# Tuning a minibinder against glutamate racemase

The surface covered by this binder was a broad stretch of helices and loops on bacterial glutamate racemase, the enzyme that supplies D-glutamate for the cell wall. Nonpolar patches, rich in proline, alanine and leucine, lay among charged side chains and exposed backbone. The 85-residue minibinder met them with three helices and an acidic N-terminal loop.

Target sequence: MCIGVFDSGVGGLSVWREIIKVLPETSITYFSDSAYCPYGNRSQQEIIERAYLITDFLLSKEAAVIVVACNTATAAAIKALREKYRIPFIGMEPAVKPAALHSKSGTIGVLATRGTLNGNHFHASVERFASDVNVIAKVGEGLVELVESGETSGVKVKELLKIYINPMLEQGADHIVLGCTHYPFLLESIKEVAGDNVVIVDPAPAIALRTLNVISENIIPLSEMISKDVYPTTFYTTAPTGTLMMMAHRIDPDIPDKNFNKIEI

Starting binder sequence: DDDDFDFDDDKYFRVLHYPKSKFKKFIIAGIIKLFINQFKLFIKKLKKMLKKGDGGDVIEKVKKAIREFIDDMERFLIKFLKNLQ

Computed backbone of the complex, before any changes:
């Protein structure tokens, strides 16, 4: 029995690292759909079909709960997943409400993927919780690709971030919401560009706390999820394992190389 | 209906603006509730084992289940406390 975690690529590792802090020793199956990354420009139907295949795989690994650690996949597919399957799903909710409530300038930024920003879920969140706030949403074109290549710092990264962040700063944004699970890997560069007076909102710690509470609320037997293995997470990817392994080892260098697997689904 | 949100944003995202000590308090409260529920599940498991077994074989199965449960929860808690630092 395990927690299933999936993303289009390595971005879901930003959520995975928060989950392992609050649920240590717990068996996790991580799935990276790297051969189909990025999802941000794919149709909703394509993303749903991939989400079904990934969910069936995670269920074959005895997942009792699934974390959709991808903002784009959440926006496109989580309703369809909940309709088709009986297990709990946890999605990446936009953190627009807390940014709007804590904004003192009355302006917040949202840095996200096209799929997330075009989704009904994002628009409903803005209308419901941020109607009195100026919301500056930017599609972070090229940022997922940089993270997927392992390039998370340097002049190239900062210059690209300035294109998206500087318009937010010029309008007085005092919060920037990270609307993609890849973007927390750019956090140091984002802070350098945004400056010390801007709060960068990463939802991943809240999603990890939500995962803990879903296990408790659904009376999922944690003792059946405690790993007996040397390392409690097993990783799968639809592409060569090198990038996933490199990025995961930046988080925990003790992960055995044998825990990374290539699979085709 | 537009209420397809996974959870109440107030409950979970408000914690992102808490001081670190208050955020840790919420995590600990979540772990306490989780463990209460795990002990309840484990007690139900032991009751089922006692109803179905007879004699010394069931006693050894119960002892093994208790040792495994304790060991599993101990490994979890030791690592959890380390992560809270």
């Amino acid at each position: 029995m395990c927690i299933g975690v999936f993303d289009s690529g390595v971005g879901g590792l930003s959520v995975w690292r928060e989950i392992i802090k609050v649920l240590p020793e717990t068996s996790i199956t991580y799935f990276s759909d790297s051969a189909y990354c990025p999802y941000g420009n794919r149709s909703q139907q394509e993303i749903i079909e991939r989400a079904y295949l990934i969910t069936d795989f995670l269920l074959s690994k005895e997942a009792a709960v699934i974390v959709v650690a991808c903002n784009t996949a959440t926006a496109a597919a989580i309703k369809a997943l909940r309709e088709k399957y009986r297990i709990p799903f946890i999605g990446m909710e936009p953190a627009v409400k807390p940014a709007a409530l804590h904004s003192k300038s009355g302006t917040i930024g949202v840095l996200a993927t096209r799929g997330t920003l075009n989704g009904n879920h994002f628009h409903a969140s803005v209308e419901r919780f941020a109607s009195d706030v100026n919301v500056i949403a930017k599609v972070g074109e090229g940022l997922v690709e940089l993270v997927e290549s392992g390039e998370t710092s340097g002049v190239k990264v900062k210059e690209l971030l300035k294109i998206y962040i500087n318009p937010m700063l010029e309008q007085g944004a005092d919060h920037i919401v990270l609307g993609c699970t890849h973007y927390p890997f750019l956090l140091e560069s984002i802070k350098e560009v945004a400056g010390d007076n801007v709060v960068i909102v990463d939802p991943a710690p809240a999603i990890a706390l939500r995962t803990l509470n879903v296990i408790s609320e659904n009376i999922i037997p944690l003792s059946e999820m405690i790993s007996k293995d040397v390392y409690p997470t097993t990783f799968y990817t639809t592409a060569p394992t090198g990038t996933l392994m490199m990025m995961a080892h930046r988080i925990d260098p003790d992960i055995p190389d044998k825990n990374f697997n290539k699979i085709e689904i | 209906d537009d209420d397809d949100f996974d959870f109440d944003d107030d409950k979970y995202f408000r914690v992102l603006h808490y001081p670190k000590s208050k955020f840790k308090k919420f995590i600990i409260a979540g772990i306490i509730k989780l463990f209460i529920n795990q002990f309840k599940l484990f007690i139900k498991k032991l009751k089922k084992m006692l109803k179905k077994g007879d004699g010394g074989d069931v006693i050894e199965k119960v002892k093994k289940a208790i040792r495994e449960f304790i060991d599993d929860m101990e490994r979890f808690l030791i690592k959890f406390l380390k992560n809270l630092q």

All structures and binding effects described here were predicted by computer, not measured in a laboratory. Each mutant was built on and compared with the template, the best design up to that point. Mutations always refer to the binder.

## F13→L/Q38→V

F13→L/Q38→V was predicted to weaken binding greatly, and the mutant could not be placed reliably on the target. In the template, F13 on helix 1 lay against target E93, A95, P98, P203 and A206, while Q38 on helix 2 hydrogen-bonded to the backbone of target I220 and L222. Leucine offers less surface than phenylalanine, and valine's side chain cannot form hydrogen bonds, so either change could have been responsible. The starting design remained the template.

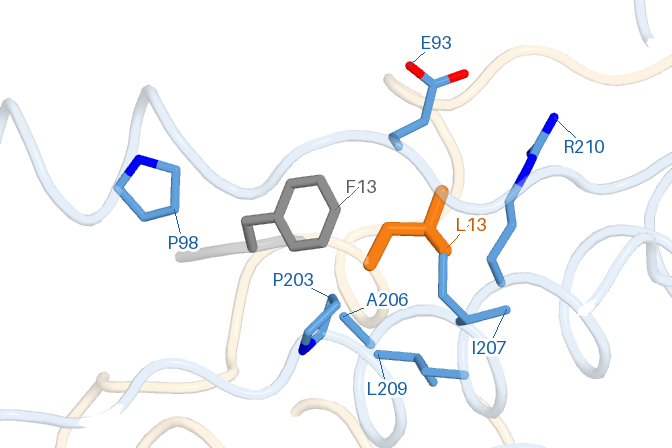
F13→L, with the mutant laid onto the earlier pose near target E93, P98, P203 and A206, showing the old side chain in gray, the new one in orange and target residues in blue. Dashes in these pictures mark polar contacts in a single prediction; a bond that most other predictions lack is treated as absent in the text.

## Y12→T/F26→E

Binding was predicted to strengthen with Y12→T/F26→E. On helix 1, Y12 had rested against target L209, R210 and N213, hydrogen-bonding to the last two. The smaller threonine kept only the contact with R210, but binder V15 now reached target A206. Position 26 on helix 2 merely grazed target L209 before and after.

Removing the tyrosine may have let helix 1 settle differently, and glutamate may have suited a largely unengaged position, though the two effects could not be separated. This mutant became the template.

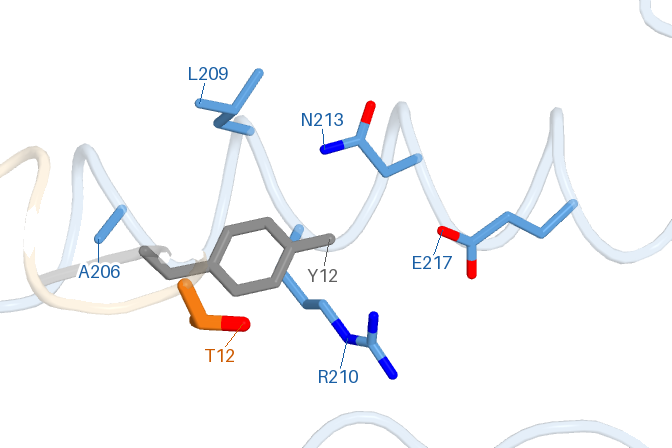
Y12→T beside target A206, L209, R210 and N213.

## F69→D/K79→M

The helix 3 pair F69→D/K79→M was predicted to weaken binding. Aspartate gave up most of the contact F69 had made with target S223. Methionine kept the lysine's contact with target P24 and added E25, but had no charge to complement that glutamate. Binder Q38 also exchanged its backbone hydrogen bond to target I220 for one to S223, suggesting a disturbed grip on this loop. The mutant was dropped.

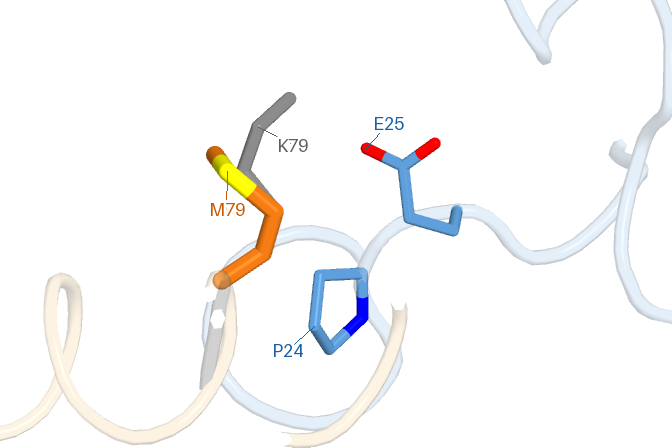
K79→M next to target P24 and E25.

## D72→W/F76→L

D72→W/F76→L brought a large predicted weakening of binding and left no dependable model of the complex. On the template's helix 3, D72 formed a salt bridge with target K228, and F76 sat among target L23, P24, L222 and I226. Exchanging a charge partner for a bulky ring while shrinking the side chain in that nonpolar patch plausibly spoiled the fit. Neither mutation was kept.

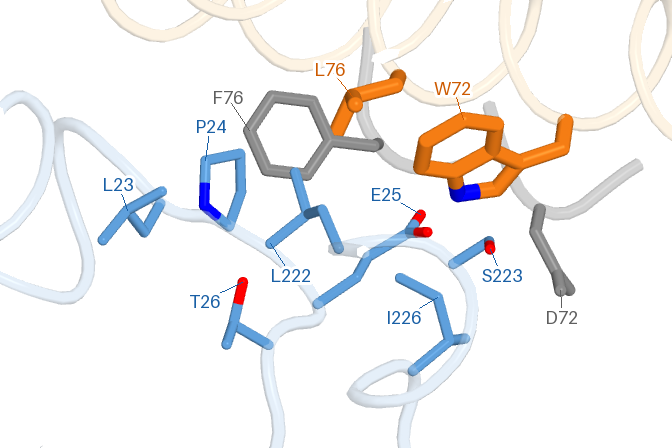
D72→W/F76→L near target L23, P24, L222 and I226.

## H17→F/L41→W

H17→F/L41→W was predicted to strengthen binding. On helix 1, H17 had touched only target H102 in the template, whereas phenylalanine also reached P98, A99, H175 and V201. On helix 2, tryptophan preserved the leucine's contacts with target I219 and P221 and extended to E224, which gained a salt bridge with binder K45.

Both rings probably buried more nonpolar surface, although their separate contributions were unknown. The gain came despite lost contacts between binder F13 and target P98 and between binder F76 and target I226. This mutant became the template.

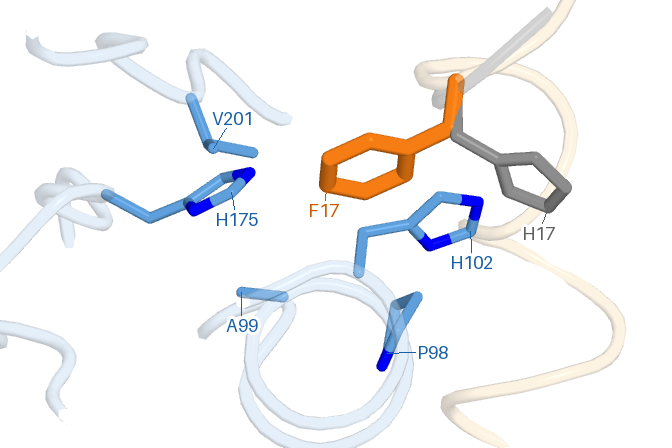
H17→F among target P98, A99, H102, H175 and V201.

## F5→S/F23→R

Predicted binding was essentially unchanged by F5→S/F23→R. F5 in the N-terminal loop had lain against target S125, and F23 on helix 2 against target P205. Serine only brushed target E93 and H121, and arginine hardly reached P205. Neither ring appeared essential, and the template was retained.

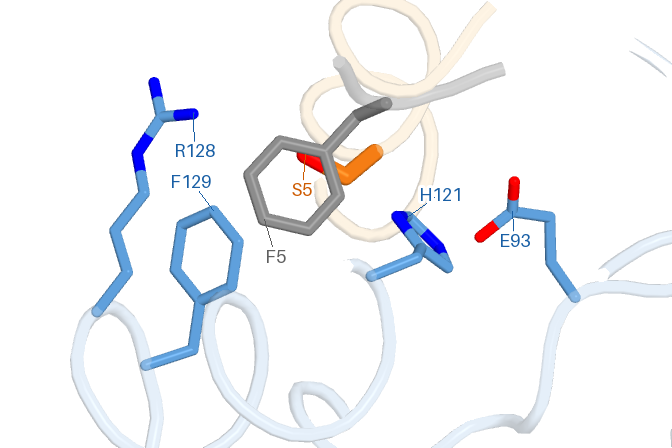
F5→S near target E93, H121 and R128, with the old binder laid onto the new pose.

## L50→I/K79→R

L50→I/K79→R made no appreciable difference to predicted binding. Position 50 on helix 2 had no consistent target contact with either side chain. Arginine at binder position 79 stayed against target P24 and formed a salt bridge with E25. Lysine already supplied a positive charge there, which may explain why little was gained. The template stayed the same.

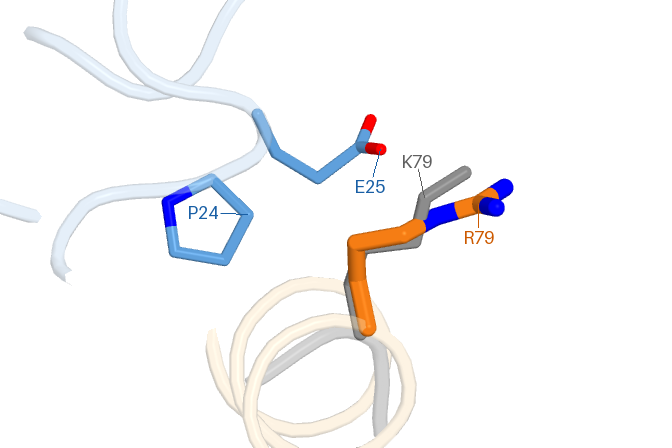
K79→R beside target P24 and E25.

## G30→M/N37→L

With G30→M/N37→L, both on helix 2, predicted binding held level. Methionine reached target L209 and L212, where glycine had offered almost nothing. Leucine still touched target S216 but lost the asparagine's hydrogen bonds to it, along with the contact with I219. New nonpolar contact may have offset the lost polar bonds, or both effects may have been small. The pair was not adopted.

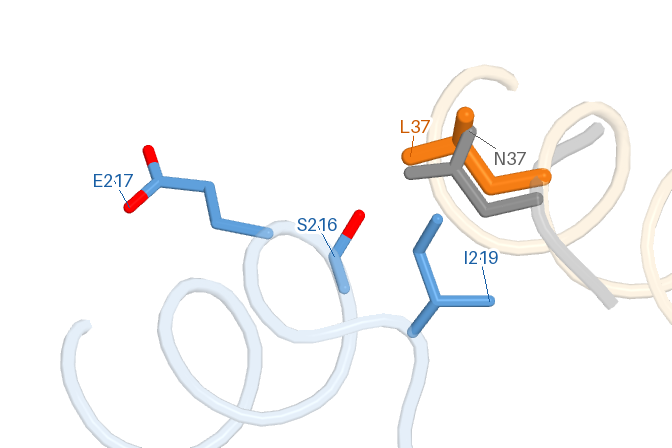
N37→L near target S216, E217 and I219.

## D2→N/F7→M

D2→N/F7→M left predicted binding about where it was. Asparagine removed the salt bridge between D2 and target R128, and methionine lost the faint contact of F7 with target G91 and E93. With neither new residue engaging the target steadily, these loop positions seemed to contribute little. The template was kept.

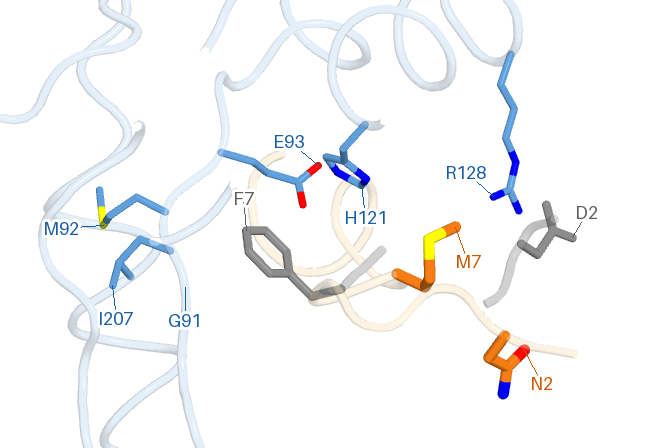
D2→N/F7→M near target G91, E93 and R128.

## N37→V/Q38→Y

Weaker binding was predicted for N37→V/Q38→Y. Valine touched target I219 and tyrosine lay against L222 and S223, but the hydrogen bonds to target S216, I220 and L222 were gone, as was the salt bridge from binder K45 to target E224. Since N37 had been replaced earlier without a net penalty, the glutamine was the likelier loss, though this was not isolated. The mutant was discarded.

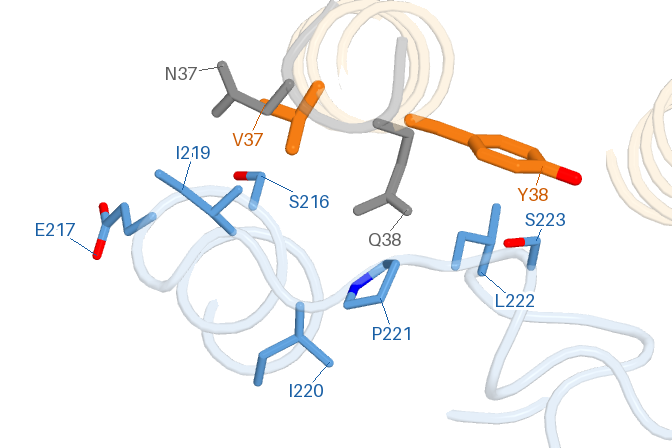
N37→V/Q38→Y along target S216, I219, I220, L222 and S223.

## D6→V/F7→Y

D6→V/F7→Y was predicted neither to strengthen nor to weaken binding noticeably. Valine gave up the salt bridge from D6 to target R82, and both new side chains only skimmed target E93. Exposed salt bridges often add little because water competes for both charges, which may have applied in this loop. The template did not change.

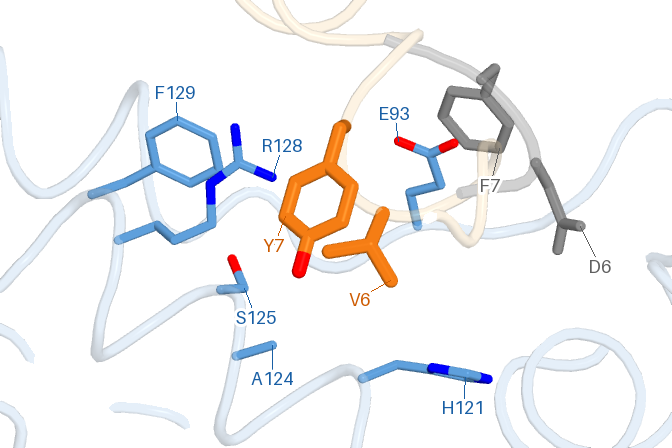
D6→V/F7→Y near target E93, H121 and S125, with the old binder laid onto the new pose.

## L16→K/N83→F

A sharp weakening of binding was predicted for L16→K/N83→F, and the binder shifted on the target. On helix 1, L16 had covered target P205 and A206, while lysine scarcely touched A206. Near the end of helix 3, phenylalanine contacted target K21 and V22 but could not reproduce the hydrogen bonds from N83 to the backbone of target I20 and K21. A charge on a nonpolar patch and the loss of a backbone anchor were both plausible causes. Neither change was carried forward.

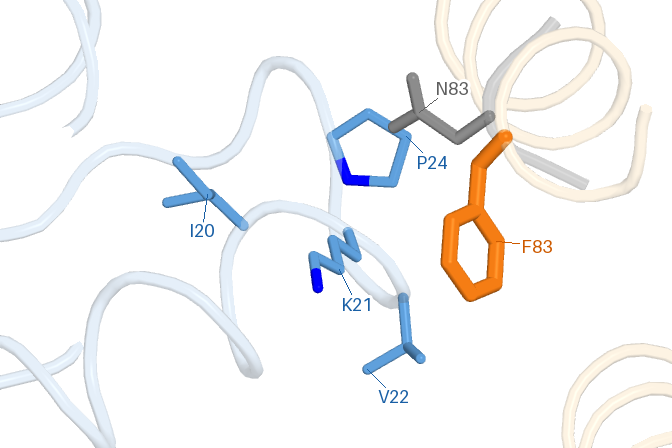
N83→F beside target I20, K21 and V22.

## I31→W/D72→S

I31→W/D72→S was predicted to weaken binding. Despite its size, tryptophan made less contact with target L212 than I31 on helix 2 had, suggesting a poor fit. Serine touched target S223 and I226 but lost the salt bridge to K228. Both mutants that replaced D72 fared worse, each with a second mutation that could share the blame. The template was retained.

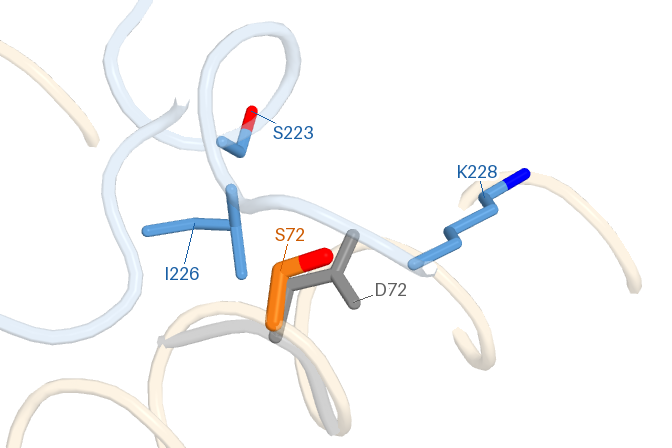
D72→S near target S223, I226 and K228.

## D10→W/T12→L

The helix 1 pair D10→W/T12→L had little effect on predicted binding. Tryptophan kept the aspartate's contact with target K97 and added L101, while leucine lay against target L209 and R210 more fully than threonine had. Elsewhere, binder D9 gained a salt bridge with target R210, D6 lost its bridge with target R82, and F13 lost contact with target A95. The larger side chains brought no net benefit and were not adopted.

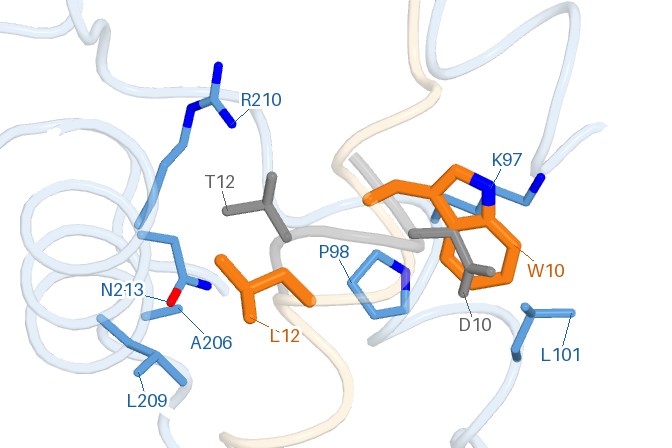
D10→W/T12→L near target K97, L101, L209 and R210.

## F17→S/F76→V

Binding was predicted to weaken with F17→S/F76→V. Serine touched only target H102, abandoning the rest of the patch F17 had covered. Valine contacted target P24 and I226 but no longer reached L23 or L222. Both changes probably left nonpolar surface poorly covered, and the template kept its two phenylalanines.

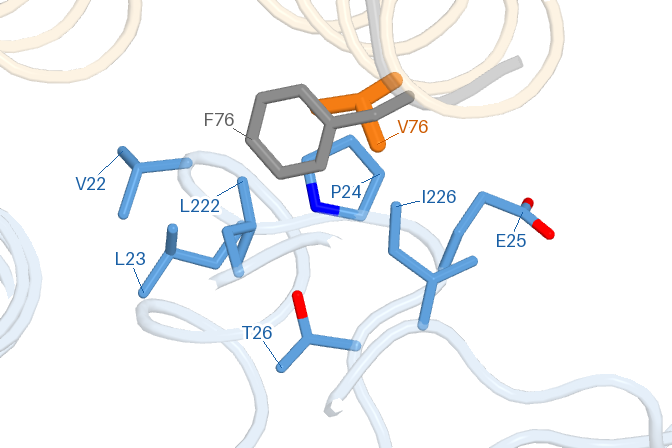
F76→V among target L23, P24, L222 and I226.

## N37→F/Q38→L

N37→F/Q38→L was predicted to weaken binding severely, with no trustworthy placement of the binder. Neither side chain could supply the hydrogen bonds that the template made to target S216, I220 and L222. Valine, tyrosine and now leucine at position 38 had all appeared in poorer mutants, consistent with a need for the glutamine's amide. The mutant was dropped.

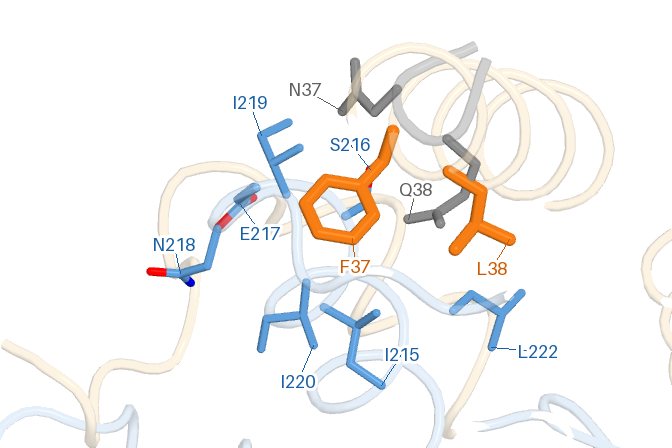
N37→F/Q38→L near target S216, I219, I220 and L222, with the mutant laid onto the earlier pose.

## D4→E/F76→M

For D4→E/F76→M, the prediction was weaker binding. In the N-terminal loop, D4 had touched target H121 and made a backbone hydrogen bond with it. Glutamate instead formed a salt bridge with the target's K79, and binder D6 lost its bridge to target R82.

Methionine touched the same target residues as F76, namely L23, P24 and L222, so the contacts did not explain any cost there. A flexible chain may have filled the site less well than a flat ring, or the rearranged loop may have been responsible. The template was kept.

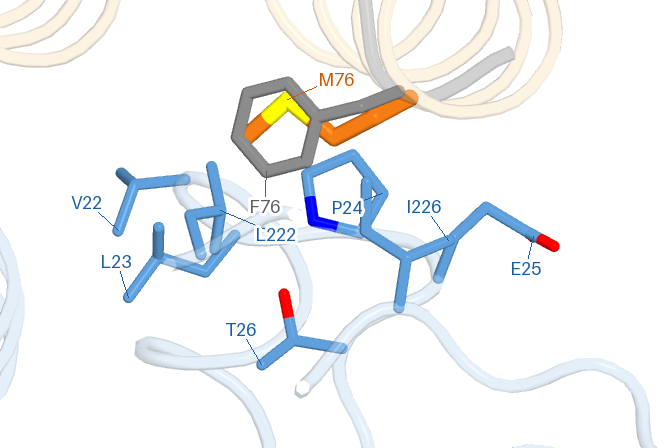
F76→M among target L23, P24 and L222.

## The final design

The best design overall carried Y12→T/H17→F/F26→E/L41→W. It was predicted to bind more strongly than the starting design, and its interface was modelled with confidence.

Final binder sequence: DDDDFDFDDDKTFRVLFYPKSKFKKEIIAGIIKLFINQFKWFIKKLKKMLKKGDGGDVIEKVKKAIREFIDDMERFLIKFLKNLQ

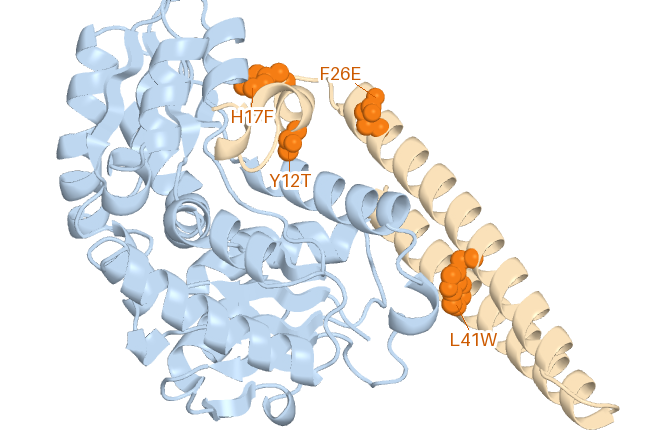
The whole final complex, with the target in pale blue, the binder in pale orange and the side chains that differ from the start as orange spheres.

## What this target wants from a binder

The predictions favored nonpolar side chains fitted to particular patches. On helix 1, these were binder F13 near target A95, P203 and A206, L16 over P205 and A206, and F17 in the patch around P98 and V201. On helix 2, binder I31 met target L212 and W41 covered I219 and P221. On helix 3, binder F76 lay among target L23, P24 and L222, and every mutant that replaced this ring fared worse.

They also favored polar anchors: binder Q38 for the backbone of target I220 and L222, N83 for the backbone of I20 and K21, and an acidic residue at 72 facing target K228. Binder position 12 did not need its tyrosine, and positions 2, 5, 6, 7, 10 and 23 tolerated the substitutions tried.

The changes to avoid, by these predictions, were shrinking the rings at 13, 17 and 76, placing a charge at 16, adding tryptophan at 31 or 72, and trading the amides at 38 and 83 for hydrophobic groups. Because mutations always came in pairs, each preference remained an inference, best supported where several mutants agreed, as at positions 38 and 76.